# Fitting a helical minibinder to a Hit-like protein

A binder for this site on the Hit-like protein of Candidatus Gottesmanbacteria must cover greasy strands and loops interspersed with histidines and charged groups. The chemical problem is to bury the nonpolar surface without leaving polar groups short of partners.

Target sequence: MTAGIASLCSLSREKSAEVIFEDENTLALLDIFPSAPGHTLIIPKKHYVNITQLSSEELKCLFSSVSKLVTILGRVFDTVSFTIGINQGEISGVPHLHVHIIPRFAGDGGGIVQGVVNNKPKESLKEIGEKIRKEIYE

Starting binder, 72 residues in two helices: GESADDRARRARLRAQARAAQIMIVLYQAYLEELEKKNGGGDEEDKKEIKRLRKEIEELEKILEELLEELEQ

All structures and binding outcomes here are computed, not measured. Each step makes three replacements in the incumbent, the best design so far, and is judged against it. Replaced residues always belong to the binder, and the residues they touch to the target.

## The Asp31 region and the neighboring strands

Step 1 is Ala15→Lys + Arg18→Asn + Val25→Gln. Ala15 rests on the target's Gly93, Arg18 forms a salt bridge with Asp31, and Val25 touches Val19 and Leu27. The set is predicted to be unfavorable for binding. In a shifted pose, Lys15 meets Glu90, Asn18 hydrogen-bonds to Asp31, and Gln25 lies on Ala17, Val19 and Leu29. Losing a charge pair and placing an amide on nonpolar surface are both plausible costs.

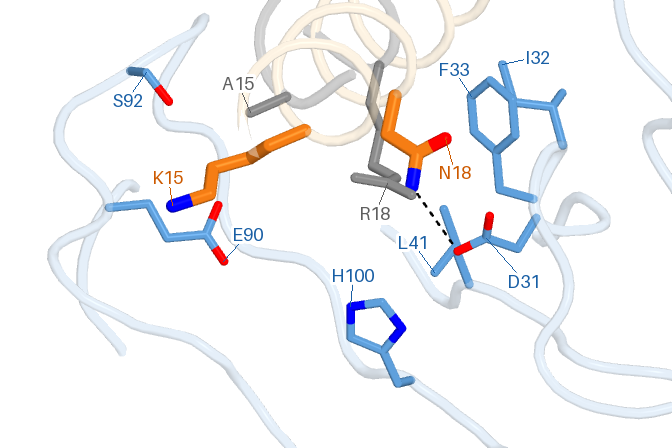
Arg18→Asn and Ala15→Lys near Asp31 and Glu90, with old side chains gray, new ones orange and target residues blue. In every panel, a dashed line is a polar contact in that particular model; a bond that most other predictions lack is treated as absent in the text.

Step 2 is Arg18→Glu + Ile22→Leu + Glu60→Trp. Arg18 pairs with Asp31, Ile22 sits against Leu41, His96 and His98, and Glu60 grazes Ser12 and Ser16. This binder is expected to bind much less tightly. Leu22 and Trp60 both find packing partners, but Glu18 puts one carboxylate beside another, making repulsion from Asp31 the likeliest cause.

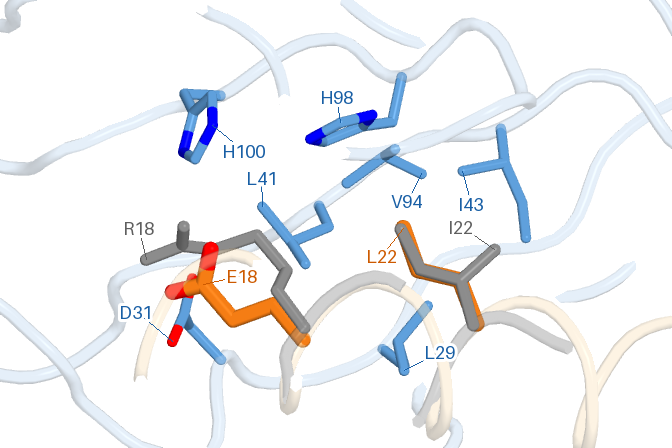
Ile22→Leu and Arg18→Glu beside the target's Asp31, Leu41 and His98.

## The Ile32–Phe33 patch and its surroundings

Step 3 is Glu32→Asp + Lys36→Phe + Leu67→Ile. Glu32 lies near the target's like-charged Glu22, Lys36 has no lasting contact, and Leu67 covers Ile32 and Phe33. The modelled complex appears about as stable as the incumbent, which is retained. Asp32 and Phe36 make no firm contact, while Ile67 keeps Ile32, apparently a fair exchange between similar side chains.

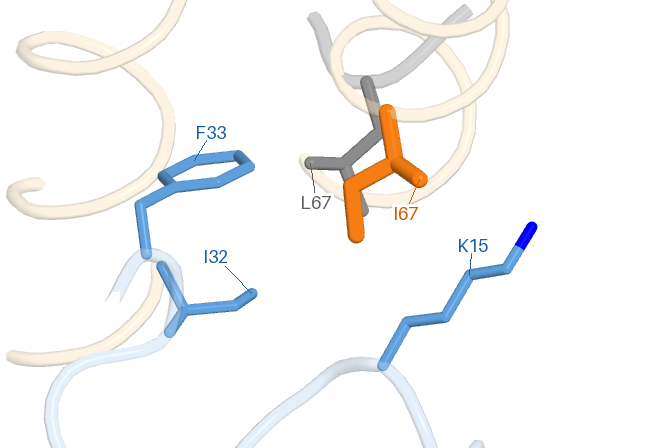
Leu67→Ile beside the target's Ile32 and Phe33.

Step 4 is Val25→Met + Glu35→Pro + Leu67→Ala. Val25 and Leu67 cover their nonpolar patches, and Glu35 brushes Ile5. Binding is expected to decrease sharply. The pose moves, Met25 settles on Ala17 and Leu29, and Ala67 leaves Ile32 and Phe33 for Ile5. Lost packing may combine with disruption of the first helix, since proline lacks the backbone NH that helices use.

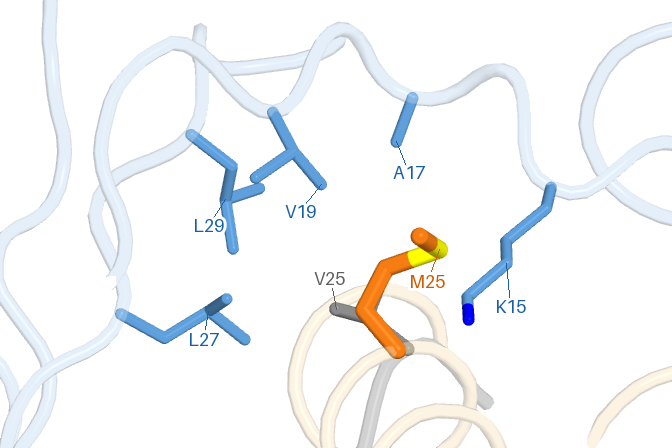
Val25→Met among the target's Ala17, Val19, Leu27 and Leu29.

Step 5 is Arg14→Lys + Arg18→Phe + Ala29→Arg. Arg14 leans on Phe33, Arg18 holds Asp31, and Ala29 skims Glu22, Leu27 and Lys45. Predicted binding weakens greatly. No reliable arrangement of the complex emerges, so new contacts cannot be read, although phenylalanine certainly cannot form a salt bridge.

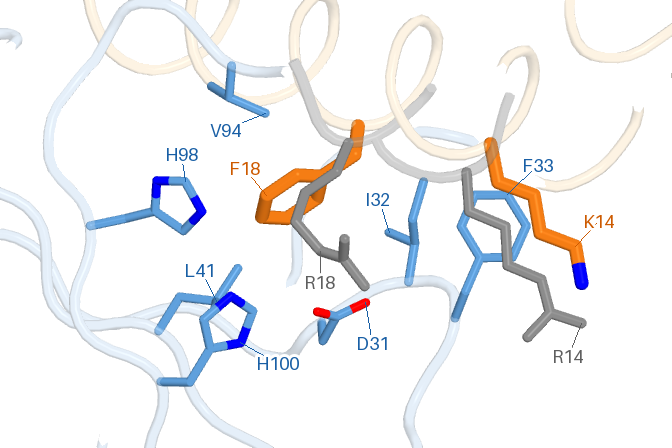
Arg18→Phe and Arg14→Lys near the target's Asp31 and Phe33.

Step 6 is Ala15→Val + Ala17→Glu + Glu60→Asp. The alanines touch Gly93 and Phe33 respectively, and Glu60 hardly reaches the target. This variant is predicted to underperform the incumbent by a wide margin. Its placement is also uncertain, but larger side chains may simply not fit where alanine allows a close approach.

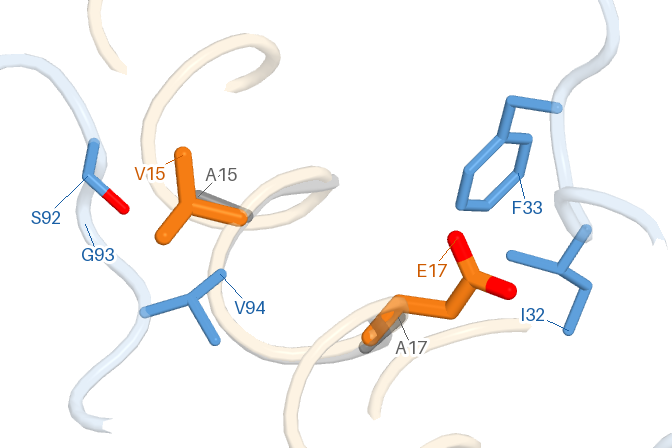
Ala15→Val and Ala17→Glu, laid onto the earlier design's pose, near the target's Gly93 and Phe33.

## The Val94–His96 loop and the flanks of the site

Step 7 is Ala19→Tyr + Gln21→Val + Leu26→Ile. Ala19 touches only Val94. Gln21 hydrogen-bonds to the Ser16 backbone and meets Ala17, Leu29 and Ile32, while Leu26 contacts Ile43, Lys45 and His96. The set is predicted to be favorable for binding and becomes the incumbent. In an adjusted pose, Tyr19 spreads across Val94, Pro95 and His96, Val21 keeps Ala17 and Ile32, and Ile26 keeps Ile43 and His96. The ring's broader coverage may outweigh the lost hydrogen bond, though no replacement is tested alone.

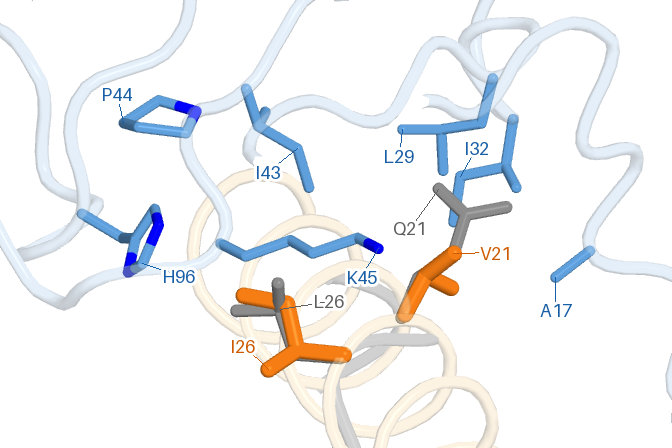
Gln21→Val and Leu26→Ile, with the old binder laid onto the new pose, near the target's Ala17, Ile32, Ile43 and His96.

Step 8 is Arg14→Trp + Glu60→Met + Glu64→Leu. Arg14 rests on Phe33, and neither glutamate now holds the target. The binder is expected to bind much less tightly. Trp14 still meets Phe33, Met60 reaches Leu11, and Leu64 finds no partner. These contacts do not explain so large a loss.

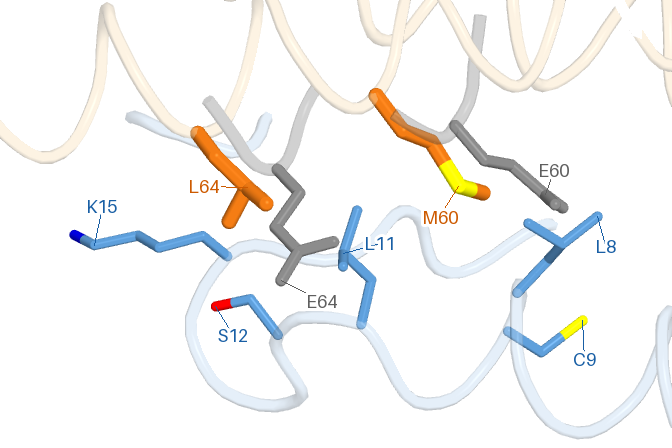
Glu60→Met and Glu64→Leu near the target's Leu8, Leu11 and Ser12.

Step 9 is Val25→Ile + Glu60→Met + Leu67→Pro. Val25 now covers Val19, Leu27 and Leu29, Glu60 is free, and Leu67 touches Phe33. The modelled complex appears less stable than the incumbent. Ile25 gains Cys9 and Ala17 but loses Leu29, and Met60 again finds Leu11. Pro67 abandons Phe33 and may distort the second helix.

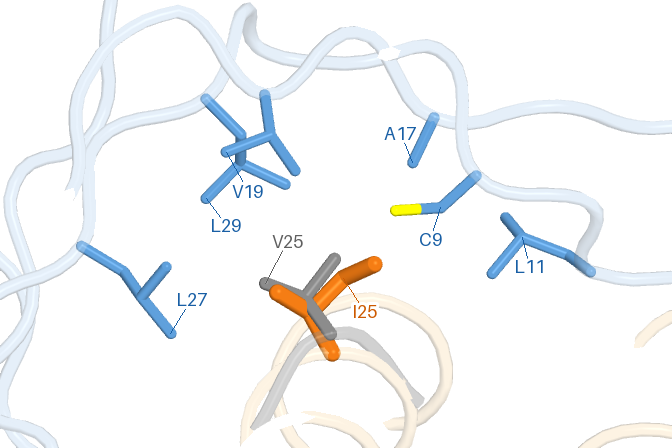
Val25→Ile among the target's Cys9, Ala17, Val19 and Leu27.

Step 10 is Ala11→Arg + Arg14→Lys + Ile26→Leu. Ala11 has no partner, Arg14 touches Phe33, and Ile26 meets Ile43 and His96. Binding is expected to stay roughly level, and the incumbent stands. Arg11 remains free, Lys14 keeps Phe33, and Leu26 adds Lys45. The tolerance of leucine suggests that the gain in step 7 comes mainly from positions 19 and 21.

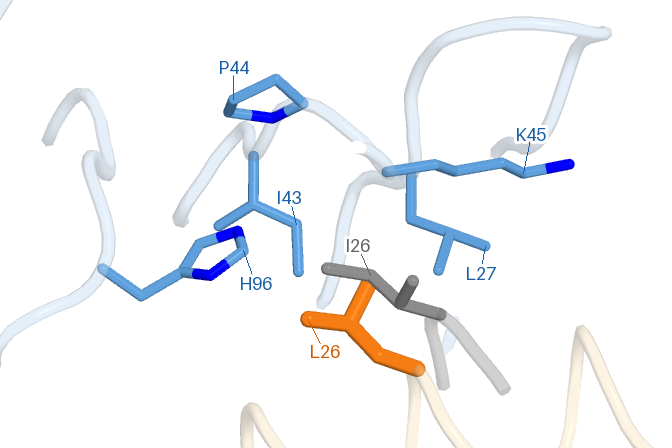
Ile26→Leu beside the target's Ile43, Lys45 and His96.

Step 11 is Val25→Tyr + Glu64→Asn + Glu68→Trp. Val25 occupies its strand patch, while both glutamates are unengaged. The predicted hold on the target weakens. Asn64 hydrogen-bonds to Ser12 and Trp68 lies on Ser7, Leu8 and Leu11, but Tyr25 loses Leu27 and the binder's Leu67 leaves Phe33. New peripheral contacts seem not to repay disturbance of the established ones.

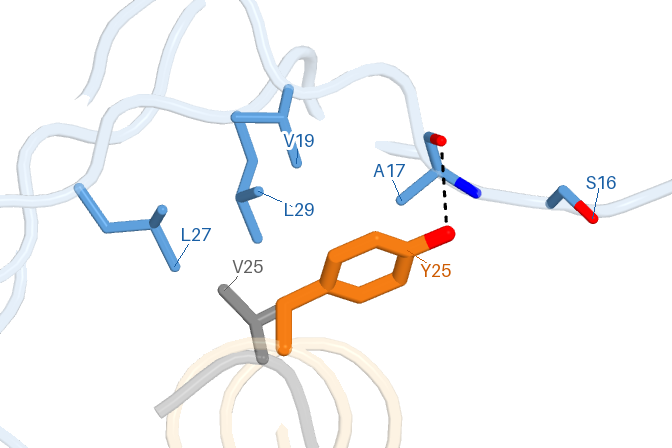
Val25→Tyr against the target's Ala17, Val19 and Leu29.

Step 12 is Ile26→Ser + Glu64→Met + Glu71→Gln. Of the three, only Ile26 has steady partners, Ile43 and His96. The variant is predicted to fall far below the incumbent. Met64 brushes Ser12 and Gln71 meets Ile5, while Ser26 scarcely reaches the old partners. A small polar group probably leaves bare a surface that leucine or isoleucine covers.

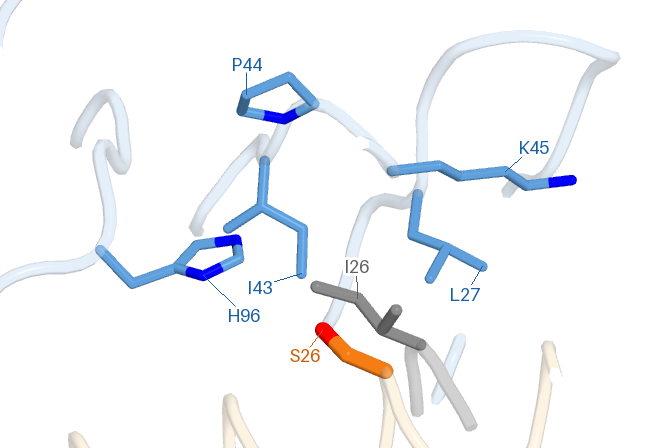
Ile26→Ser near the target's Leu27, Ile43 and His96.

## Along the groove from Asp31 to Lys45

Step 13 is Arg18→Lys + Glu32→Leu + Glu68→Asp. Arg18 pairs with Asp31 and lies on Leu41 and Val94, Glu32 neighbors the target's Glu22, and Glu68 is free. The set is predicted to be about neutral for binding and is not kept. Leu32 finds Ile5, Asp68 stays free, and Lys18 reproduces the arginine's contacts. Positive charge on a long chain thus seems to matter more than which base supplies it.

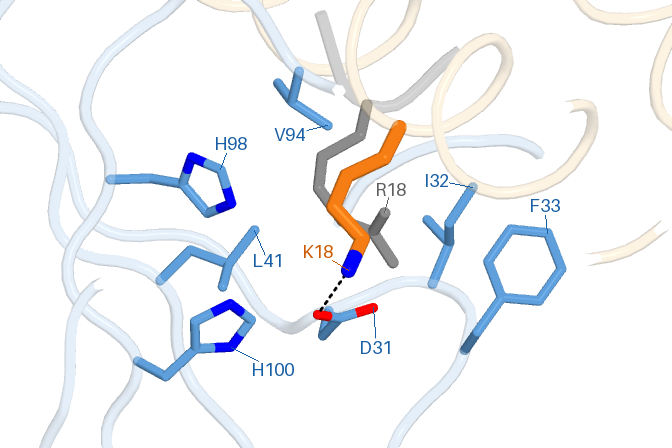
Arg18→Lys beside the target's Asp31, Leu41 and Val94.

Step 14 is Val25→Ala + Leu67→Phe + Glu71→Met. Val25 covers Val19, Leu27 and Leu29, Leu67 touches Phe33, and Glu71 has no partner. The binder should bind about as tightly as the incumbent, which remains. Ala25 only skims the strands, Phe67 keeps Phe33, and Met71 is unengaged. Position 25 may tolerate shrinking better than growth.

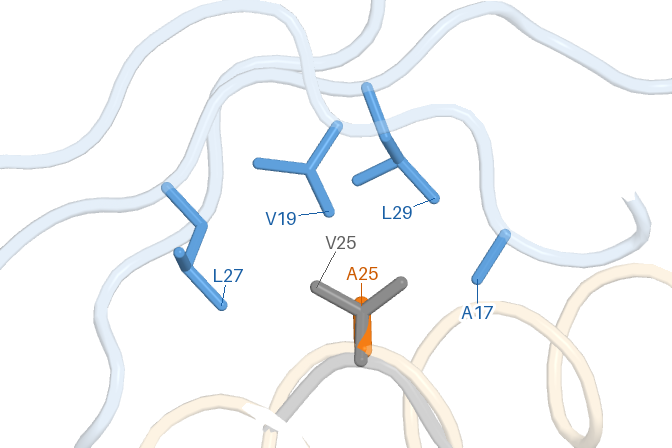
Val25→Ala facing the target's Val19, Leu27 and Leu29.

Step 15 is Arg18→Gln + Tyr19→Asp + Ile22→Phe. Arg18 bridges to Asp31, Tyr19 spans Val94 to His96, and Ile22 meets Ile43, His96 and His98. The modelled complex appears less stable. Phe22 adds Leu29, Leu41 and Val94, but Gln18 reduces the salt bridge to a hydrogen bond and Asp19 retains only Pro95. Those losses could mask any benefit from the extra packing.

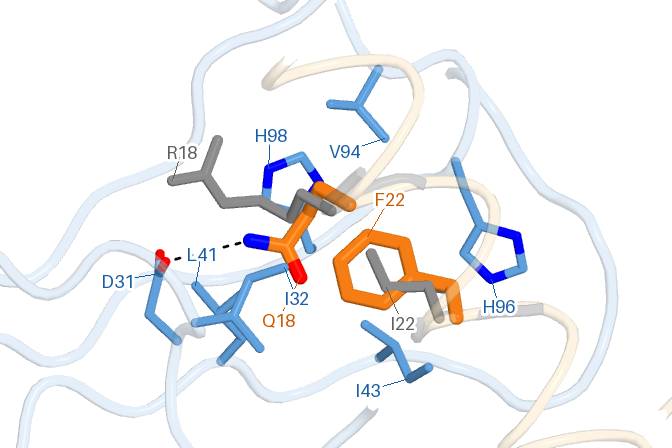
Ile22→Phe and Arg18→Gln among the target's Asp31, Leu41, Ile43 and His98.

Step 16 is Ala17→Thr + Glu64→Arg + Glu68→Gly. The binder's Ala17 lies against Phe33, and the glutamates are free. Binding is expected to decrease. Thr17 keeps Phe33 and the other two find no partner, but the pose shifts and the binder's Ala15 loses Gly93. Crowding by threonine or loosening of the helix by glycine could be responsible.

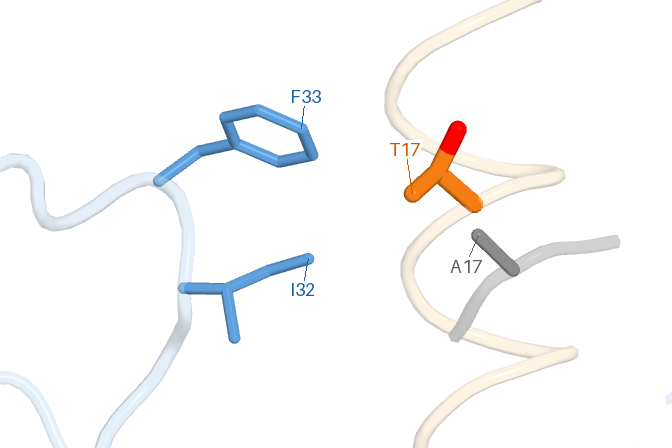
Ala17→Thr beside the target's Ile32 and Phe33.

Step 17 is Ile22→Glu + Val25→Ala + Ala29→Ile. Ile22 contacts Ile43 and the two histidines, Val25 covers the strands, and Ala29 touches Leu27. Predicted binding weakens greatly, and no dependable pose results. Since Ala25 is tolerated in step 14, suspicion falls on burying a charge at position 22 or adding bulk at 29.

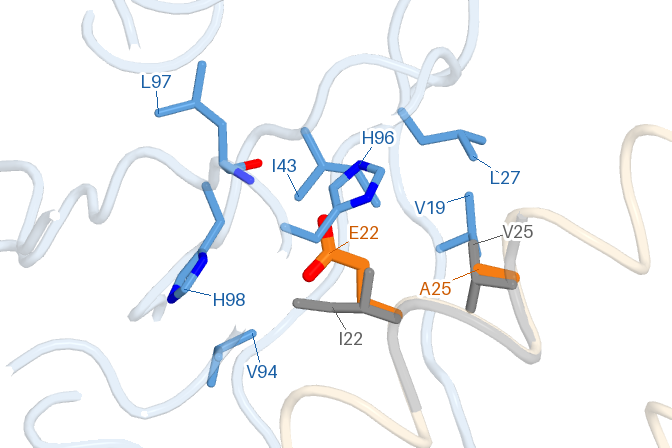
Ile22→Glu and Val25→Ala, laid onto the earlier design's pose, near the target's Val19, Ile43, His96 and His98.

Step 18 is Ala17→Glu + Glu32→Asp + Glu64→Leu. The binder's Ala17 touches Phe33, Glu32 neighbors the target's Glu22, and Glu64 is free. The variant is predicted to underperform the incumbent badly. Asp32 and Leu64 have no partners, Glu17 presses on Phe33, and the binder's Leu67 loses that ring. A carboxylate probably suits this aromatic surface poorly, consistent with step 6, although Leu64 also accompanies the large loss in step 8.

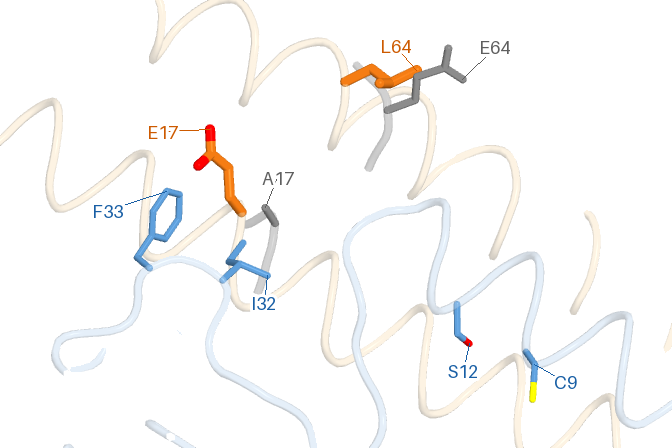
Ala17→Glu and Glu64→Leu near the target's Phe33 and Ser12.

Step 19 is Ile22→Phe + Ala29→Ser + Glu65→Ser. Ile22 meets Ile43, His96 and His98, Ala29 touches Leu27, and Glu65 is free. The set is predicted to be favorable for binding and becomes the incumbent. Phe22 again adds Leu29, Leu41 and Val94, this time with the binder's Arg18 and Tyr19 in place. Ser29 hydrogen-bonds to the target's Glu22 and Lys45, and Ser65 stays free. Fuller packing and a small polar partner for the charged rim plausibly share the credit.

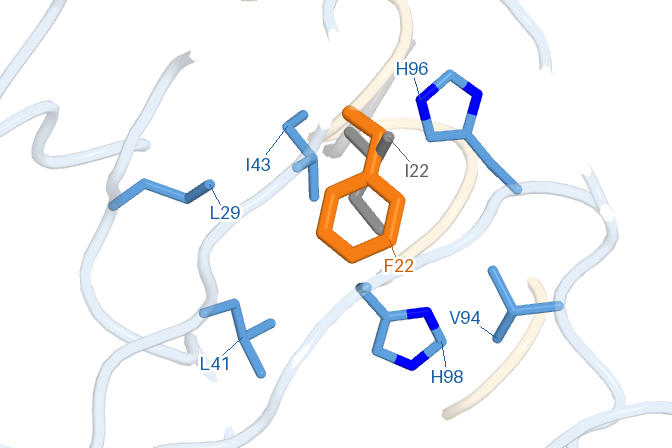
Ile22→Phe among the target's Leu29, Leu41, Ile43, Val94, His96 and His98.

## What the site asks of a binder

The best design carries the replacements from steps 7 and 19. Its interface is modelled with confidence, and it is predicted to bind far better than the starting binder.

Final sequence: GESADDRARRARLRAQARYAVFMIVIYQSYLEELEKKNGGGDEEDKKEIKRLRKEIEELEKILESLLEELEQ

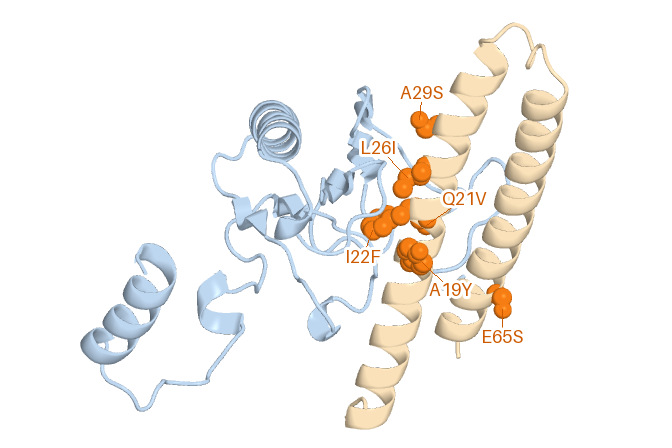
The final complex, with the target pale blue, the binder pale orange and side chains that differ from the start as orange spheres.

The predictions favor a first helix that sets a long, positive side chain at position 18 against the target's Asp31, an aromatic ring at 19 over the Val94–His96 loop, and phenylalanine at 22 between the strands and histidines. Around these they favor valine at 21, a small nonpolar residue at 25, leucine or isoleucine at 26, and serine at 29 beside the target's Glu22 and Lys45. Near the target's Phe33, they favor arginine or lysine at 14, alanine at 17, and sizeable nonpolar residues on the second helix, as at 67 and 70.

They disfavor losing the positive charge at 18, acids at 17, 19 or 22, enlargement at 15 or 25, serine at 26, and proline within the helices. Extra contacts from positions 60, 64 and 68 bring no predicted gain. Because every step changes three residues, each of these preferences remains an inference from combinations.